# Side-chain preferences of a nanobody against BH3125

The target is the BH3125 protein from Bacillales.

Target sequence: MKVSSKGEYCLRALIILAKQPERRFTVHELSKHTLVPPPYLEKLLSQLRVLSYITSKRGKGGGYQLSRDARDISMGEVIRQLEGPLAPMSCVSVTSYQSCELEQGCLLKPLWGLVRDTVANVLDQTTLADLIENKLGQRKVK

Starting nanobody: EVQLVESGGGVVQPGGSLRLSCVASRITIRNIRMAWYRQTPGNQRDWLATIQDDVPPLYADSVKGRFTVSRDNAKNTVYLQMNSLRPEDTALYYCRDGKYSYWGQGTLVTVSS

Folding the sequences together gives this model.
Amino acid sequence: MKVSSKGEYCLRALIILAKQPERRFTVHELSKHTLVPPPYLEKLLSQLRVLSYITSKRGKGGGYQLSRDARDISMGEVIRQLEGPLAPMSCVSVTSYQSCELEQGCLLKPLWGLVRDTVANVLDQTTLADLIENKLGQRKVK
Amino acid sequence: EVQLVESGGGVVQPGGSLRLSCVASRITIRNIRMAWYRQTPGNQRDWLATIQDDVPPLYADSVKGRFTVSRDNAKNTVYLQMNSLRPEDTALYYCRDGKYSYWGQGTLVTVSS
Repeated sequence: MKVSSKGEYCLRALIILAKQPERRFTVHELSKHTLVPPPYLEKLLSQLRVLSYITSKRGKGGGYQLSRDARDISMGEVIRQLEGPLAPMSCVSVTSYQSCELEQGCLLKPLWGLVRDTVANVLDQTTLADLIENKLGQRKVK
Repeated sequence: EVQLVESGGGVVQPGGSLRLSCVASRITIRNIRMAWYRQTPGNQRDWLATIQDDVPPLYADSVKGRFTVSRDNAKNTVYLQMNSLRPEDTALYYCRDGKYSYWGQGTLVTVSS
């Protein structure tokens, strides 16, 4: 799993929207808060809209707004949608599985599976609400 | 590959009830957020409800008090009980998993006046 600048910038936008869920933000306002240039941010917001994380309204009083309750949006879901599989190797990927020629008896597969499960557990248990409430420093990783 | 199959849609009079089902395969829904959405032509999908084990379900204001989401993990199935239906509830109803974001094909609900 790797978080690109696309992933990070999308998460910045979602955090801003989640802090004021009843408010609509223009791309210019979001650009100021996220430090992402408006043309690039517009492209990212379009992707977030296609993925059903935000809604948009044109015209006066328009802008972007979170479409789901922040408690319904897990970081694991968002990252899978934006970056692809969480697994470090395709042989342990749930969504993009590819076998390898050494898979039977492979001693590395259990290692990568454990890494994948650990990352997925943390991300799937972390919601956008947890981020905006700044609760991660209080959570134990199991 | 993961498959979500909705059923239970149909035609109902205003004030009536329907129960939708969403059967999942190749994914175990236990400990996964499952959600219902609906869509009218020309519009984005609207979130309706989310269910997760061990916490109360979440509902959009437009359906709170009328719709109830539930799950049966042994049958790998999520349900949406829709009561007090109105003409504006006419839509294609989708279920979605909140971990991988797979969508079903939808089941049509028509509330005729």

All structures and outcomes described here are model predictions, and none has been tested by experiment.

## The CDR3 loop at position 98

The first candidate swaps binder Gly98 to Glu (numbering is sequential along each chain). The starting design, which is the initial reference, cannot be placed reliably on the target, so Gly98 has no assignable partners. Relative to this reference, the swap makes the nanobody a poorer predicted binder. Its placement remains uncertain, so contacts cannot explain the decline.

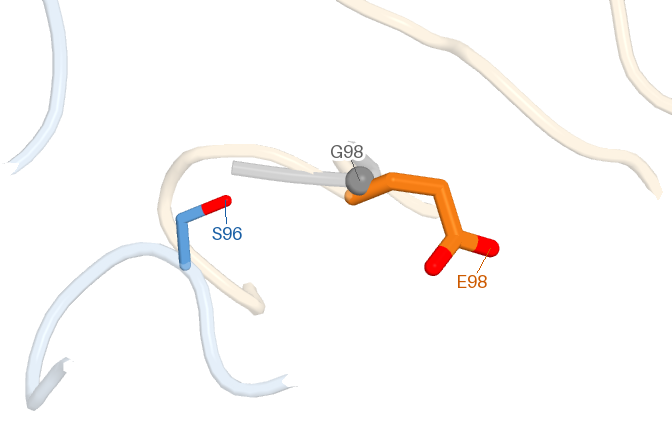
Gly98 to Glu near target Ser96, with the old binder laid onto the new pose, the old side chain gray, the new one orange and target residues blue. Only one of the repeated predictions is pictured each time, with dashes for its possible hydrogen bonds; the description keeps to bonds found in a majority of the models.

The next swap, again in the starting design, is Gly98 to Lys. Predicted binding is worse than that of the reference, still without a dependable pose. Since both charges fare poorly, the cost may lie in added bulk or lost backbone freedom. Gly98 stays.

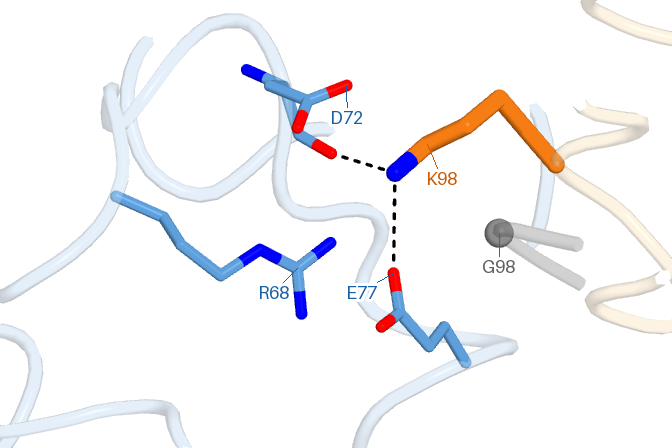
Gly98 to Lys, with target Arg68, Asp72 and Glu77.

## CDR2 at position 58

Binder Leu58, likewise without assignable partners, is swapped to His. With this swap, binding is predicted to rise sharply. The nanobody now adopts a defined pose, in which His58 lies against target Arg71 and Asp72 and hydrogen bonds to both. An imidazole can donate and accept hydrogen bonds, which probably suits this charged helical patch better than leucine's hydrocarbon. This candidate becomes the reference.

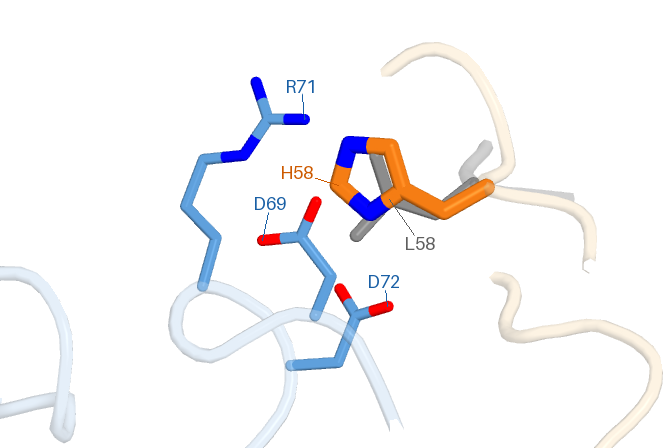
Leu58 to His, with target Asp69, Arg71 and Asp72.

## CDR3 and the residues facing target Asp72

The next candidate swaps binder Tyr100 to Asn. The tyrosine rests against target Arg80, Val94 and Thr95, and its backbone hydrogen bonds to target Gln81. Following the swap, computed binding is greatly reduced, and the pose becomes unreliable. A short amide probably cannot cover the surface that the ring spans.

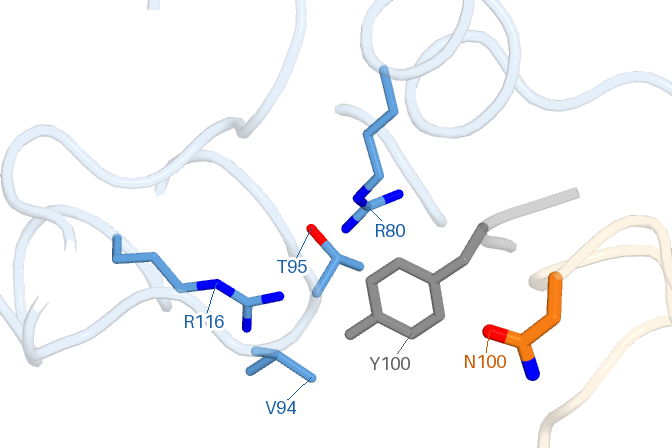
Tyr100 to Asn, with target Arg80, Val94, Thr95 and Arg116.

Binder Gly98, which in the reference only grazes target Ser74 and Glu77, is next swapped to Phe. This makes the nanobody a far poorer predicted binder, with no well-defined placement. Together with the Glu and Lys results, it suggests that the loop needs glycine's small size or flexibility here.

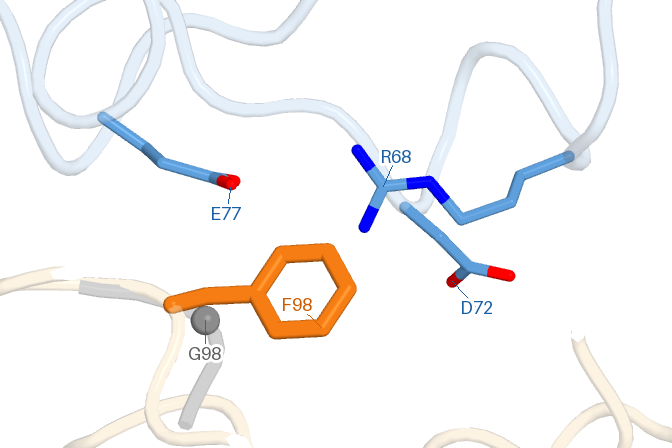
Gly98 to Phe, with target Arg68, Asp72 and Glu77.

In CDR1, Arg33 to Gln replaces a binder side chain that leans on target Asp72. Modelled binding is far worse than that of the reference, and no trustworthy complex emerges. Glutamine is shorter and neutral, so it plausibly gives up both reach and attraction to the carboxylate.

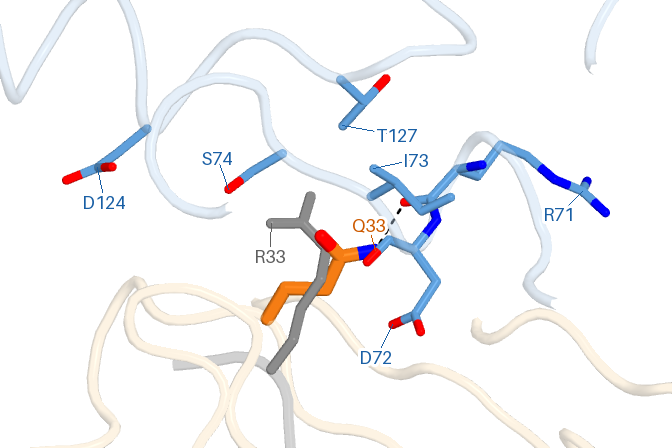
Arg33 to Gln, with target residues including Arg71, Asp72 and Ser74.

Binder Tyr100 to Ser puts a small hydroxyl side chain in place of the ring that meets target Arg80, Val94 and Thr95. If this swap is applied, binding is expected to fall steeply. The pose is uncertain, as with Asn, suggesting that polarity alone cannot replace the aromatic surface.

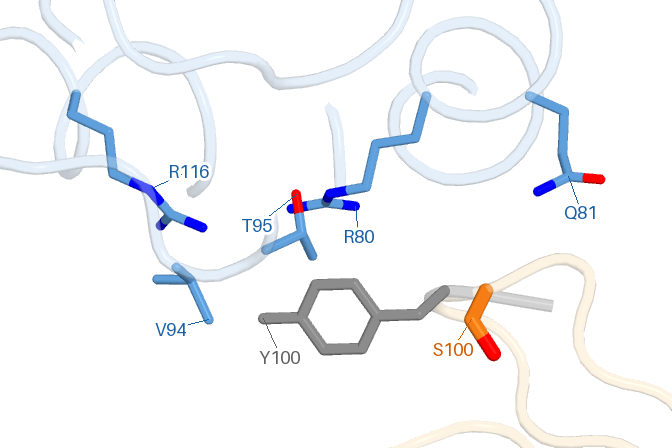
Tyr100 to Ser, laid onto the earlier design's pose, with target Arg80, Gln81, Val94 and Thr95.

Binder Thr50, a CDR2 residue in contact with target Asp72, is swapped to Arg. Following the swap, predicted binding is much reduced, and the nanobody has no settled position. Although arginine complements aspartate in charge, it may be too long for this site. The reference still carries only Leu58 to His.

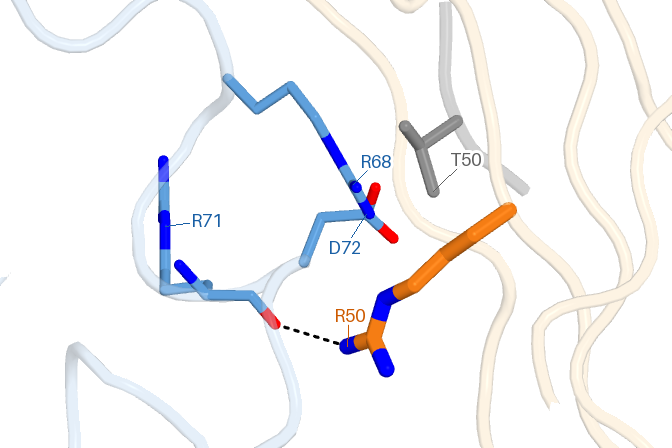
Thr50 to Arg, with target Arg68, Arg71 and Asp72.

## Along the target surface from Arg71 to Gln81

In CDR3, binder Ser101 hydrogen bonds to target Glu77 and sits against target Gln81. The next candidate swaps it to Gly. Relative to the reference, this makes the nanobody a better predicted binder. Gly101 itself only brushes those two residues, but binder Arg96 gains a hydrogen bond to target Gln81, and the backbone of binder Gly98 gains one to target Ser74. A more pliable loop may let these neighbours settle into place. The swap is carried forward.

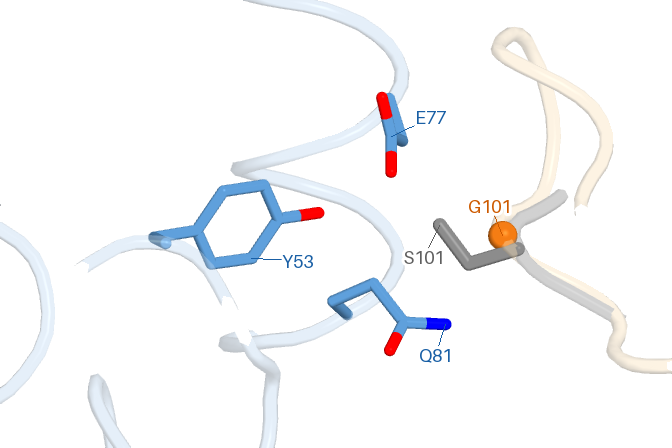
Ser101 to Gly, with target Tyr53, Glu77 and Gln81.

Binder His58, which contacts and hydrogen bonds to target Arg71 and Asp72, is now swapped to Gly. Computed binding is far worse than that of the reference, with no reliable pose. Glycine can supply none of those side-chain interactions, consistent with histidine serving as an anchor.

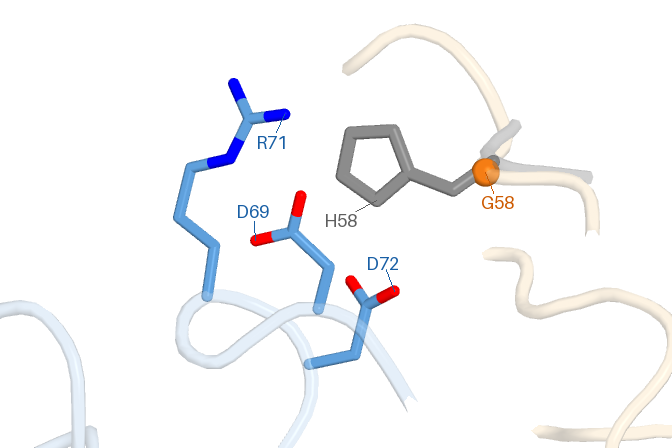
His58 to Gly, with target Asp69, Arg71 and Asp72.

Binder Gly101, in light contact with target Glu77 and Gln81, is swapped to Pro. With proline here, binding is predicted to drop sharply, and the complex is no longer well defined. Proline restricts the backbone and lacks an amide hydrogen. The order of Gly, then Ser, then Pro fits a need for conformational freedom.

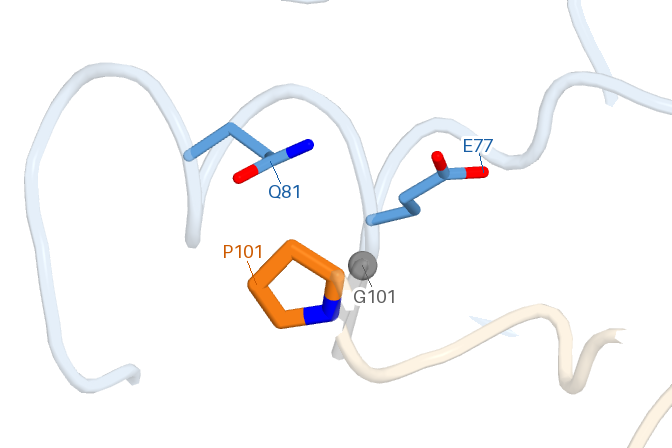
Gly101 to Pro, with target Glu77 and Gln81.

The next swap is binder Lys99 to Tyr. The lysine lies against target Arg80 and Asp124, bonding to the arginine through its backbone while bringing two positive charges close together. Following the swap, modelled binding is reduced. Tyr99 keeps the packing and backbone bond and adds a hydrogen bond to target Arg80, but binder Gly98 loses its bond to target Ser74. That loss, perhaps with weaker attraction to target Asp124, may outweigh the relief of repulsion. Lys99 stays.

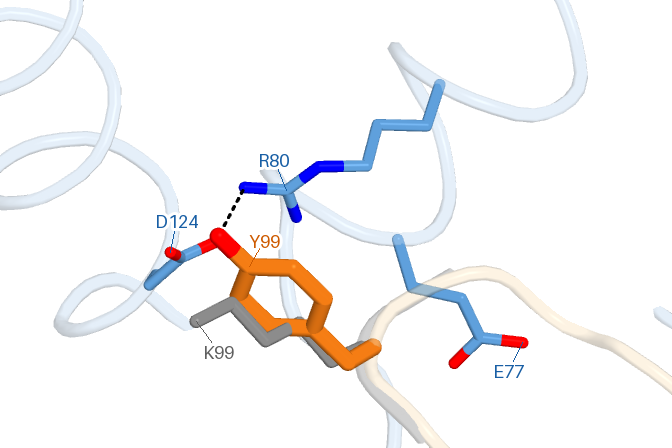
Lys99 to Tyr, with target Glu77, Arg80 and Asp124.

## CDR2, CDR1 and the target segment from Arg68 to Asp72

Binder Thr50, which now both touches and hydrogen bonds to target Asp72, is swapped to Lys. This makes the nanobody a far poorer predicted binder than the reference, without a credible pose. As with Arg, a long cationic chain seems unable to replace a compact hydrogen-bonding residue.

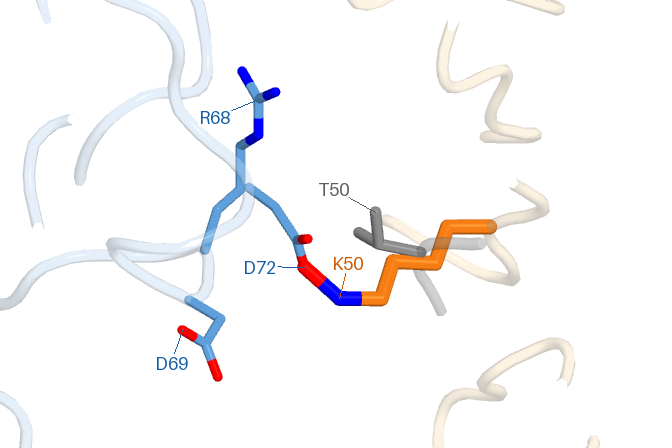
Thr50 to Lys, with target Arg68, Asp69 and Asp72.

Binder Asp53 to Ile alters a CDR2 position with no persistent target contact. Predicted binding is better than that of the reference. Ile53 has no stable partner either, but binder Gln52 gains a hydrogen bond to target Asp72, and binder His58 now meets target Asp69. The effect is presumably indirect, through loop shape or the removal of negative charge from a loop facing acidic residues. This candidate becomes the reference.

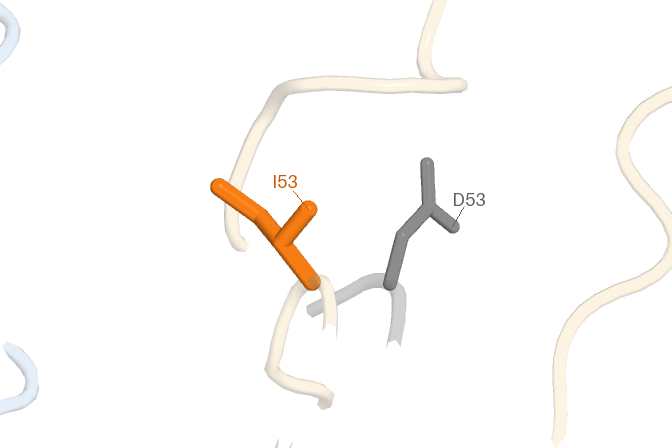
Asp53 to Ile, with no target residue close enough to be drawn.

Binder His58 to Leu restores the starting residue where histidine touches target Asp69, Arg71 and Asp72 and hydrogen bonds to the last two. If this swap is applied, binding is expected to fall greatly. Leu58 still contacts target Asp69 and Arg71, but makes neither hydrogen bond, and the bond from binder Gln52 to target Asp72 also disappears. Packing alone appears insufficient here, and His58 is retained.

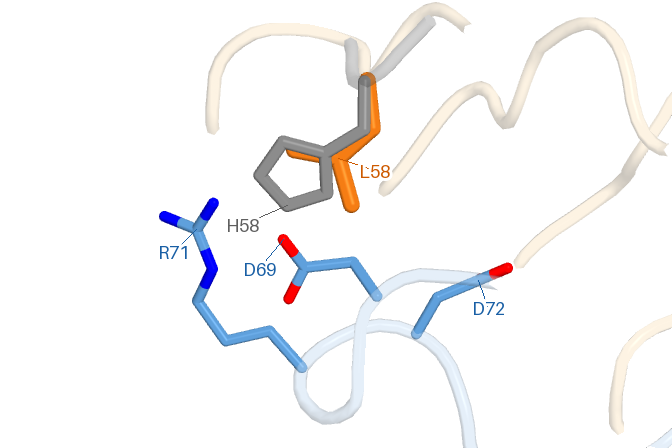
His58 to Leu, with target Asp69, Arg71 and Asp72.

In CDR1, binder Ala35 has no lasting contact with the target and is swapped to Val. Following the swap, predicted binding is enhanced. Val35 reaches target Arg68, although binder Arg33 and Gln44 lose hydrogen bonds to the backbones of target Arg71 and Ile54, respectively. The branched side chain probably fills space beside Arg68 well enough to offset those losses. The swap is kept.

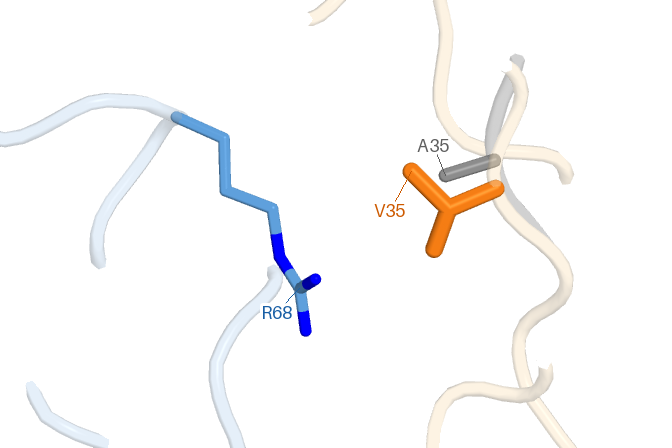
Ala35 to Val, with target Arg68.

## The assembled interface

The best design combines Leu58 to His, Ser101 to Gly, Asp53 to Ile and Ala35 to Val, and is predicted to bind far better than the starting nanobody.

Final sequence: EVQLVESGGGVVQPGGSLRLSCVASRITIRNIRMVWYRQTPGNQRDWLATIQIDVPPHYADSVKGRFTVSRDNAKNTVYLQMNSLRPEDTALYYCRDGKYGYWGQGTLVTVSS

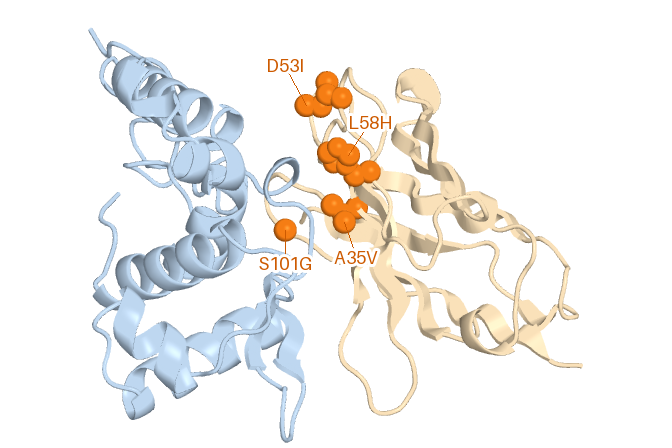
The final complex, with the target pale blue, the binder pale orange and side chains that differ from the start as orange spheres.

Around target Arg71 and Asp72, the predictions favor polar side chains of suitable reach. Binder His58 bonds to both, while binder Thr50 and Gln52 bond to the aspartate and binder Arg33 rests against it. Nearby, they favor valine at binder position 35, against target Arg68, and isoleucine over aspartate at binder position 53. Binder framework residues Tyr37, Gln44, Trp47 and Trp103 add contacts whose importance no swap tests.

Along target Glu77, Arg80 and Gln81, the predictions favor a CDR3 with glycines at 98 and 101, an aromatic Tyr100, and Lys99. In the final model, binder Lys99 forms a salt bridge with target Asp124, and binder Arg96 forms one with target Glu77.

On the binder, the predictions argue against Leu or Gly at 58, long cations at 50, Gln at 33, large side chains at 98, Tyr at 99, small polar residues at 100 and Pro at 101.